Side-chain preferences of a minibinder against NusB

The surface covered by the binder is largely helical, with exposed aliphatic and aromatic side chains set among glutamines and bordered by acidic residues and loops. It belongs to the transcription antitermination protein NusB of Rickettsia massiliae, and the 77-residue minibinder meets it mainly through its first and third helices. All structures here are models, and every effect on binding is a prediction drawn from them rather than a measurement.

Target sequence: MSSNKINKKSIARIAAVQAIYQNILQNNDDMDDIMQNVLSFYQNNNSITDLPENLKISLSISHFKMLVKSVFENINKLDEIIDNHLTNDKDPAHMPILLRALLRVSICELLFCPTTPAKVVINEYTDIANDMLNEHEIGFVNSVLDKIAKEHTRLI

Starting binder sequence: MARRVFSPEERREAKREFIEVYKAYDRILDYPEDYTPEERAEALRRVKEKAEALLERYGSPPYMGVMLRFLLKVLPN

Each variant is compared with its parent, the best design up to that point. Residues belong to the binder unless assigned to the target, NusB.

The first variant, Tyr63→Ala/Met67→Val, probably reduces predicted binding and is set aside. In helix 3, Tyr63 spans target Ile6, Ile14, Asp127, Ile128 and Asp131, whereas alanine reaches only target Ile14 and Met132. Val67 gives up methionine's packing against NusB Ile14, Gln18 and Met132 and leans toward target Tyr21. Both mutations remove nonpolar bulk, and this pair cannot separate their effects.

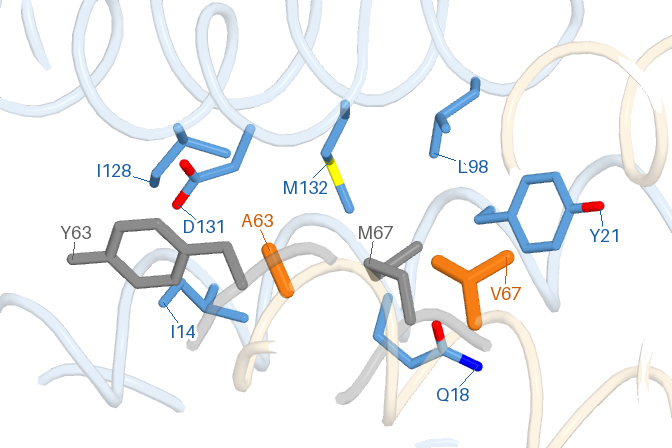
Tyr63→Ala/Met67→Val, with old side chains in gray, new ones in orange, and target residues including Ile14, Gln18 and Met132 in blue. Only one of the repeated predictions is pictured each time, with dashes for its possible hydrogen bonds; some don't hold up in repeat predictions, and the text doesn't count them.

With Tyr63→Ala alone, predicted binding is about unchanged, and the parent stays. Alanine still touches target Ile14 and Asp131 and keeps the hydrogen bond from its own backbone to the latter. The ring therefore seems dispensable despite its broad footprint, which points to Val67, alone or with Ala63, as the source of the preceding probable loss.

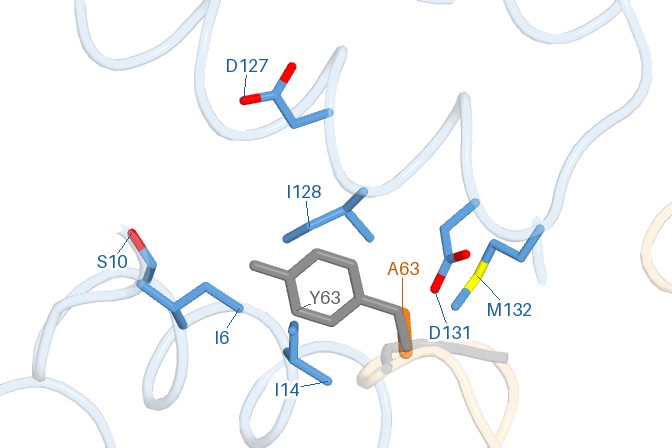
Tyr63→Ala beside target Ile6, Ile14, Asp127 and Asp131.

Arg3→Asn/Phe70→Trp gives a predicted loss. In the N-terminal loop, Arg3 rests on target Pro52, while asparagine only grazes target Asn54. In helix 3, tryptophan keeps phenylalanine's contacts with NusB Gln18, Gln22 and Phe41 but exchanges target Val38 for Tyr21. The larger ring may fit this site less well, although the loop mutation could also be responsible.

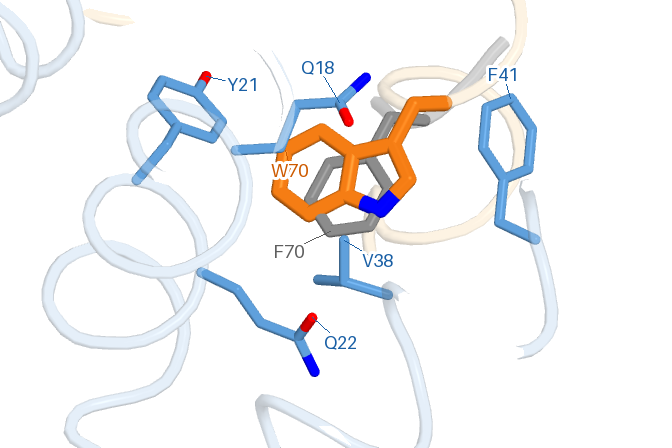
Phe70→Trp among target Gln18, Tyr21, Gln22, Val38 and Phe41.

For Tyr63→Ser/Lys73→Glu, computed binding goes down. Serine has a smaller footprint than tyrosine but touches target Ile14 and hydrogen-bonds to target Asp131. Further along helix 3, Lys73 lies against NusB Phe41, which glutamate hardly reaches, and Phe70 also loses that ring. Since alanine is tolerated at position 63, small size alone is an unlikely cause; serine's polarity or a carboxylate near an aromatic face is more plausible.

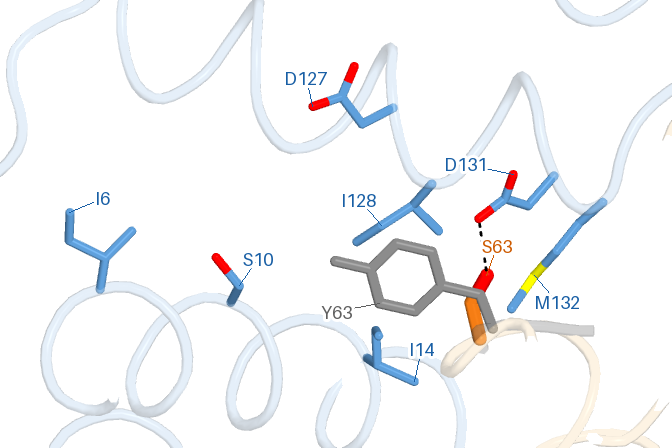
Tyr63→Ser near target Ile14, Ile128 and Asp131.

Tyr22→Phe/Tyr63→Arg brings a predicted gain and becomes the parent. In helix 1, Phe22 sheds a hydroxyl while keeping the packing against target Tyr21 and Leu98. Arg63 covers much of tyrosine's patch, adding a salt bridge to NusB Asp131 and a hydrogen bond to the target backbone at Asp127. A long cationic chain suits this partly nonpolar, partly acidic surface, but either mutation could account for the gain.

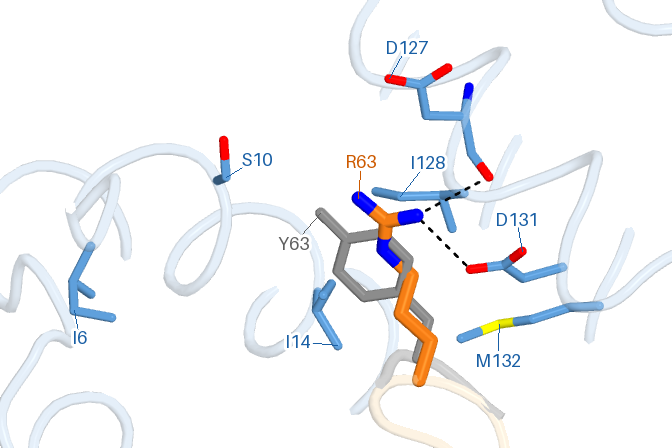
Tyr63→Arg with target Ile14, Asp127, Asp131 and Met132.

Asp30→Lys/Arg63→Ala leaves predicted binding about the same and is not retained. In helix 1, Lys30 abandons aspartate's contact with target His94, while Ala63 forfeits the salt bridge. The binder shifts, and Arg11 and Lys15 pair with NusB Asp131 and Glu135, respectively. These new salt bridges may compensate, or Arg63 may contribute less than its contacts suggest.

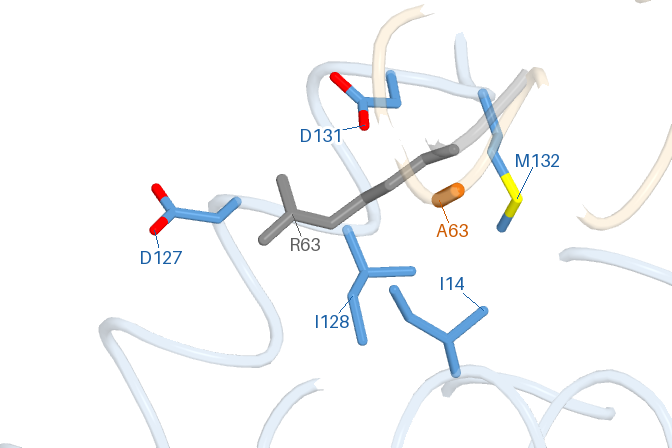
Arg63→Ala beside target Ile14, Asp127 and Asp131.

With Pro61→Leu, computed binding goes up, and the mutation is carried forward. Neither residue makes a stable contact with NusB from this loop just before helix 3, so the contacts do not explain the result. Releasing proline's backbone constraint might help the helix settle.

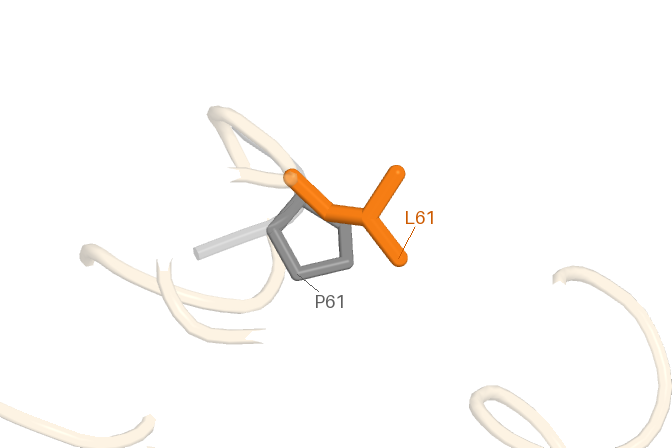
Pro61→Leu, with no target residue near enough to be drawn.

The Phe18→Tyr variant is less likely to bind, by the model. Phenylalanine in helix 1 lies against target Leu98 and Met132, but tyrosine keeps only the methionine contact, and Arg63 loses its packing with NusB Asp127 and Ile128. The sole chemical difference is a hydroxyl, which is presumably costly to bury on this nonpolar patch.

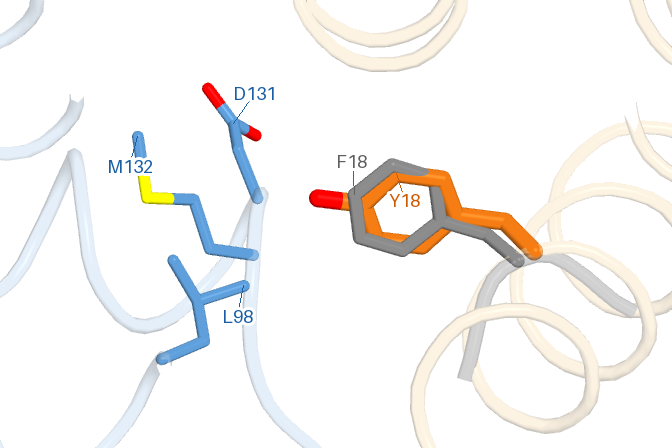
Phe18→Tyr next to target Leu98, Asp131 and Met132.

Asp30→Tyr has little effect on predicted binding, so aspartate remains. The side chain moves from target His94 to target Ile97, and Lys15 gains a salt bridge with NusB Glu135. Meanwhile Phe22 loses target Leu98 and Tyr31 loses target His94, suggesting an even exchange of contacts.

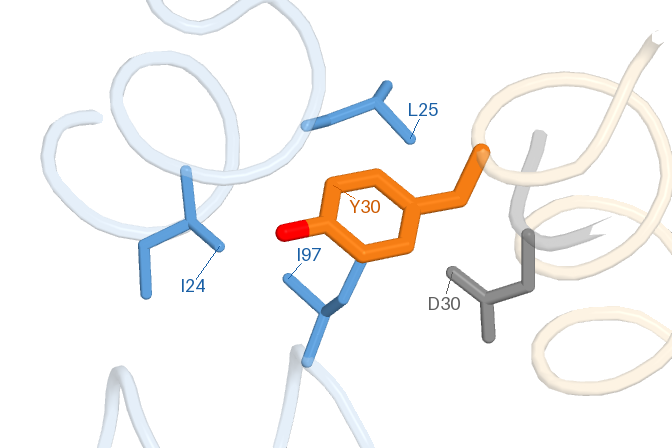
Asp30→Tyr near target Ile24, Leu25 and Ile97, with the old binder overlaid on the new pose.

Asp30→Ser/Met67→Thr produces a large predicted loss. Ser30 gives up target His94 and finds no lasting partner. Thr67 retains NusB Met132 but no longer reaches target Gln18, and Phe18 parts from target Leu98. Threonine, like the valine tried earlier, is short and β-branched, a poor substitute for flexible methionine in a helix. Position 67 is thus the likelier cause, though it is not isolated.

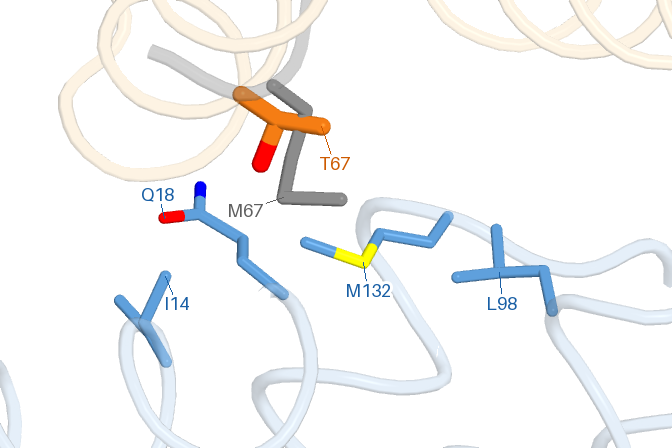
Met67→Thr among target Ile14, Gln18, Leu98 and Met132.

With Lys23→Arg/Tyr25→Met, predicted binding is improved, and both helix 1 mutations enter the parent. Arginine preserves lysine's salt bridge to target Glu137 and also lies against target Pro96. Methionine takes over tyrosine's contact with NusB Leu25, while Ile19 gains target Met132 and Leu29 gains target Ile97. Closer packing along the helix may explain the gain, which cannot be assigned to either mutation alone.

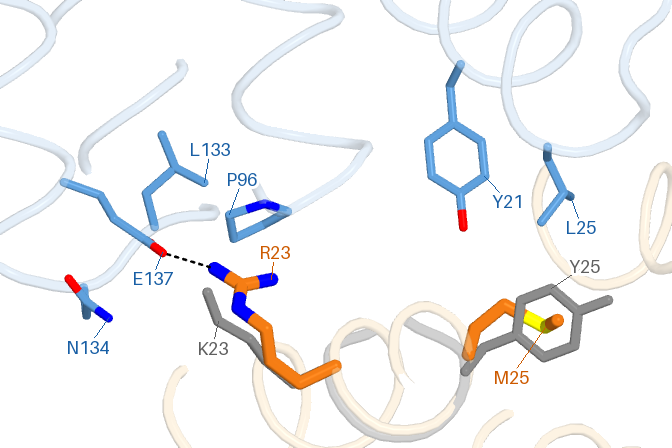
Lys23→Arg/Tyr25→Met with target Leu25, Pro96 and Glu137.

Lys15→Glu/Val74→Leu slightly reduces predicted binding. Lys15 in helix 1 hydrogen-bonds to the target backbone at Asn130 and Leu133; glutamate cannot donate such bonds and brings negative charge toward an acidic region. In helix 3, Leu74 adds packing against NusB Tyr21 but loses the bond between valine's backbone and target Gln26. A new salt bridge from Arg11 to target Asp131 may soften the loss.

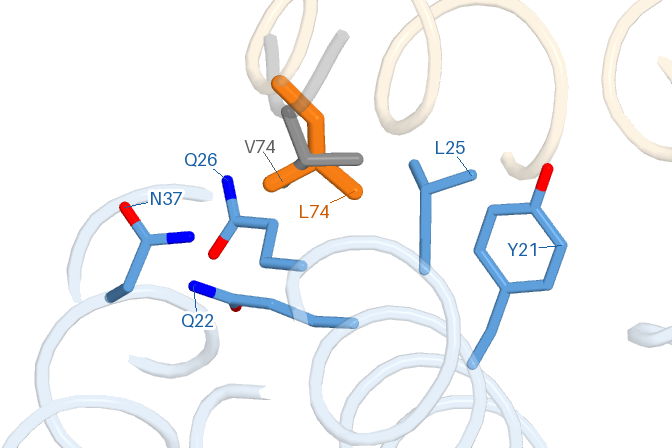
Val74→Leu beside target Tyr21, Gln22, Leu25 and Gln26.

After Val66→Tyr, computed binding stays about level, and valine is kept. Valine in helix 3 touches only target Phe41. Tyrosine also reaches NusB Tyr42 and the target stretch from Asn45 to Ile48, making hydrogen bonds to its backbone. The extra contacts bring no evident benefit, perhaps because removing water from these polar groups offsets them.

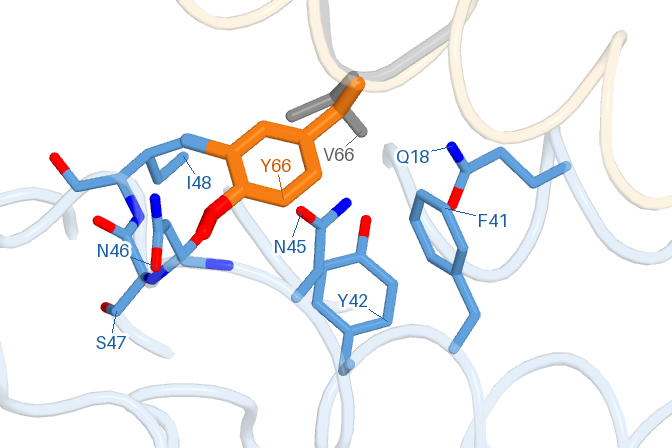
Val66→Tyr with target Phe41, Tyr42 and Asn45 through Ile48.

Met64→Glu/Lys73→Leu is about neutral for predicted binding and is not adopted. In helix 3, Met64 only brushes target Asp131, and glutamate places a like charge beside it. Leu73 loses NusB Asn37 but stays on target Phe41. Set against the earlier glutamate at position 73, this suggests that hydrocarbon packing matters more there than positive charge.

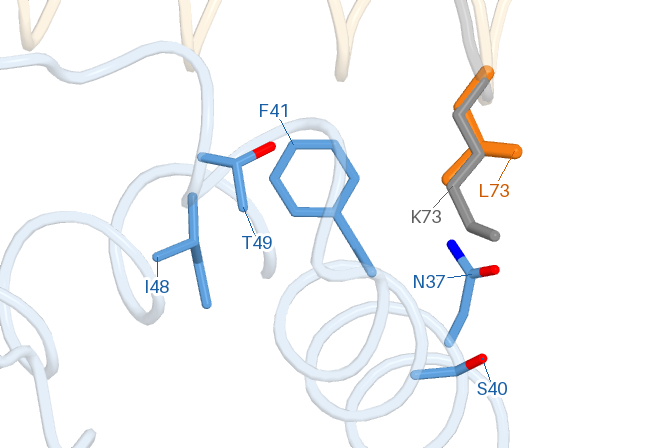
Lys73→Leu near target Asn37, Ser40 and Phe41.

Asp30→Tyr/Phe70→Leu leaves computed binding essentially unchanged, and the parent stands. Tyr30 extends aspartate's contact with target His94 to target Met95 and Ile97, hydrogen-bonding to the methionine backbone. Leu70 keeps NusB Gln18, Gln22 and Phe41 while trading target Val38 for Tyr21. Tryptophan makes the same trade, so that exchange alone seems not to explain the earlier loss.

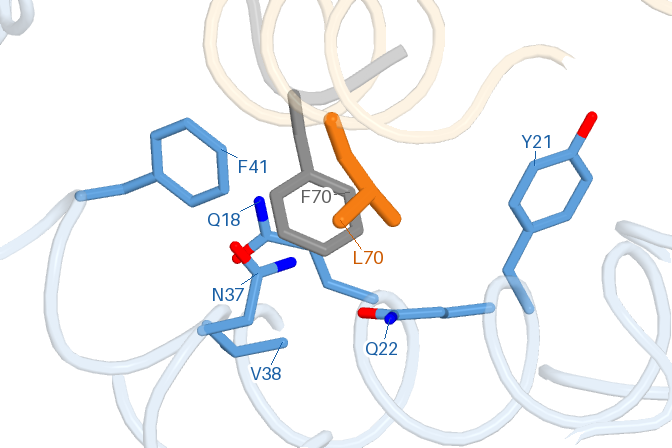
Phe70→Leu among target Gln18, Tyr21, Val38 and Phe41.

The Phe18→Val/Asp30→His variant is about as likely to bind as its parent, by the model, and is not retained. Valine loses target Leu98 and scarcely reaches target Met132. Histidine keeps the contact with NusB His94 and adds hydrogen bonds to the target backbone at His94 and Met95. These may offset the lost packing, or position 18 may tolerate shrinkage better than a hydroxyl.

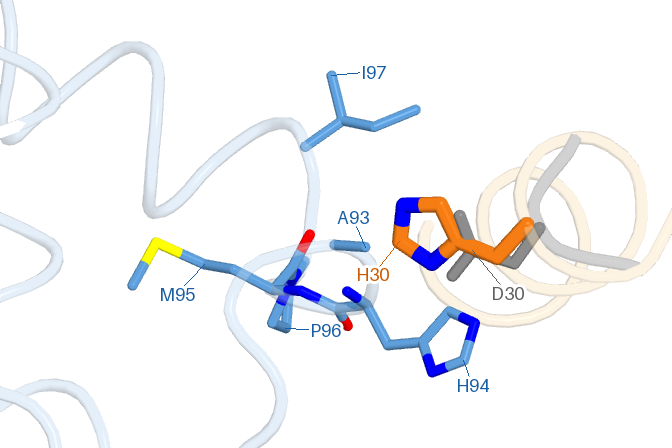
Asp30→His beside target His94, Met95, Pro96 and Ile97.

The best design overall carries Tyr22→Phe/Lys23→Arg/Tyr25→Met/Pro61→Leu/Tyr63→Arg. It shows a large predicted gain over the start, and its interface is modeled with confidence.

Final binder sequence: MARRVFSPEERREAKREFIEVFRAMDRILDYPEDYTPEERAEALRRVKEKAEALLERYGSLPRMGVMLRFLLKVLPN

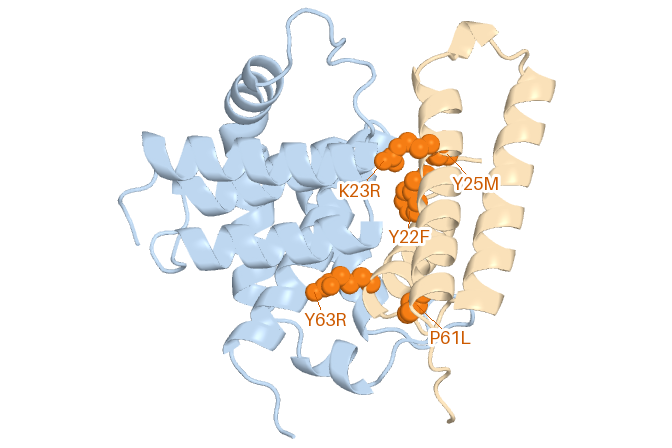
The whole final complex, with the target in pale blue, the binder in pale orange, and side chains that differ from the start as orange spheres.

The predictions favor two helices with a nonpolar center and cationic edges. On helix 1, Phe18, Ile19, Phe22, Met25 and Leu29 cover the target patch formed by Tyr21, Leu25, Ile97, Leu98, Met132 and Leu133. Lys15 donates hydrogen bonds to the NusB backbone, and Arg23 pairs with target Glu137. On helix 3, a long, flexible Met67 is favored between target Gln18 and Met132, while Val66, Phe70 and Lys73 supply hydrocarbon around target Phe41; leucine appears acceptable at positions 70 and 73 in the pairs tested. Arg63 complements NusB Asp131, although alanine is tolerated there, and leucine is preferred to proline at position 61 without any stable target contact.

The predictions disfavor tyrosine at position 18. With less certainty, because the mutations come in pairs, they also disfavor short β-branched residues at 67, tryptophan at 70, and glutamate at 15 or 73. Larger side chains at positions 30 and 66 can add contacts without improving predicted binding, so a wider footprint alone is a poor guide on this surface.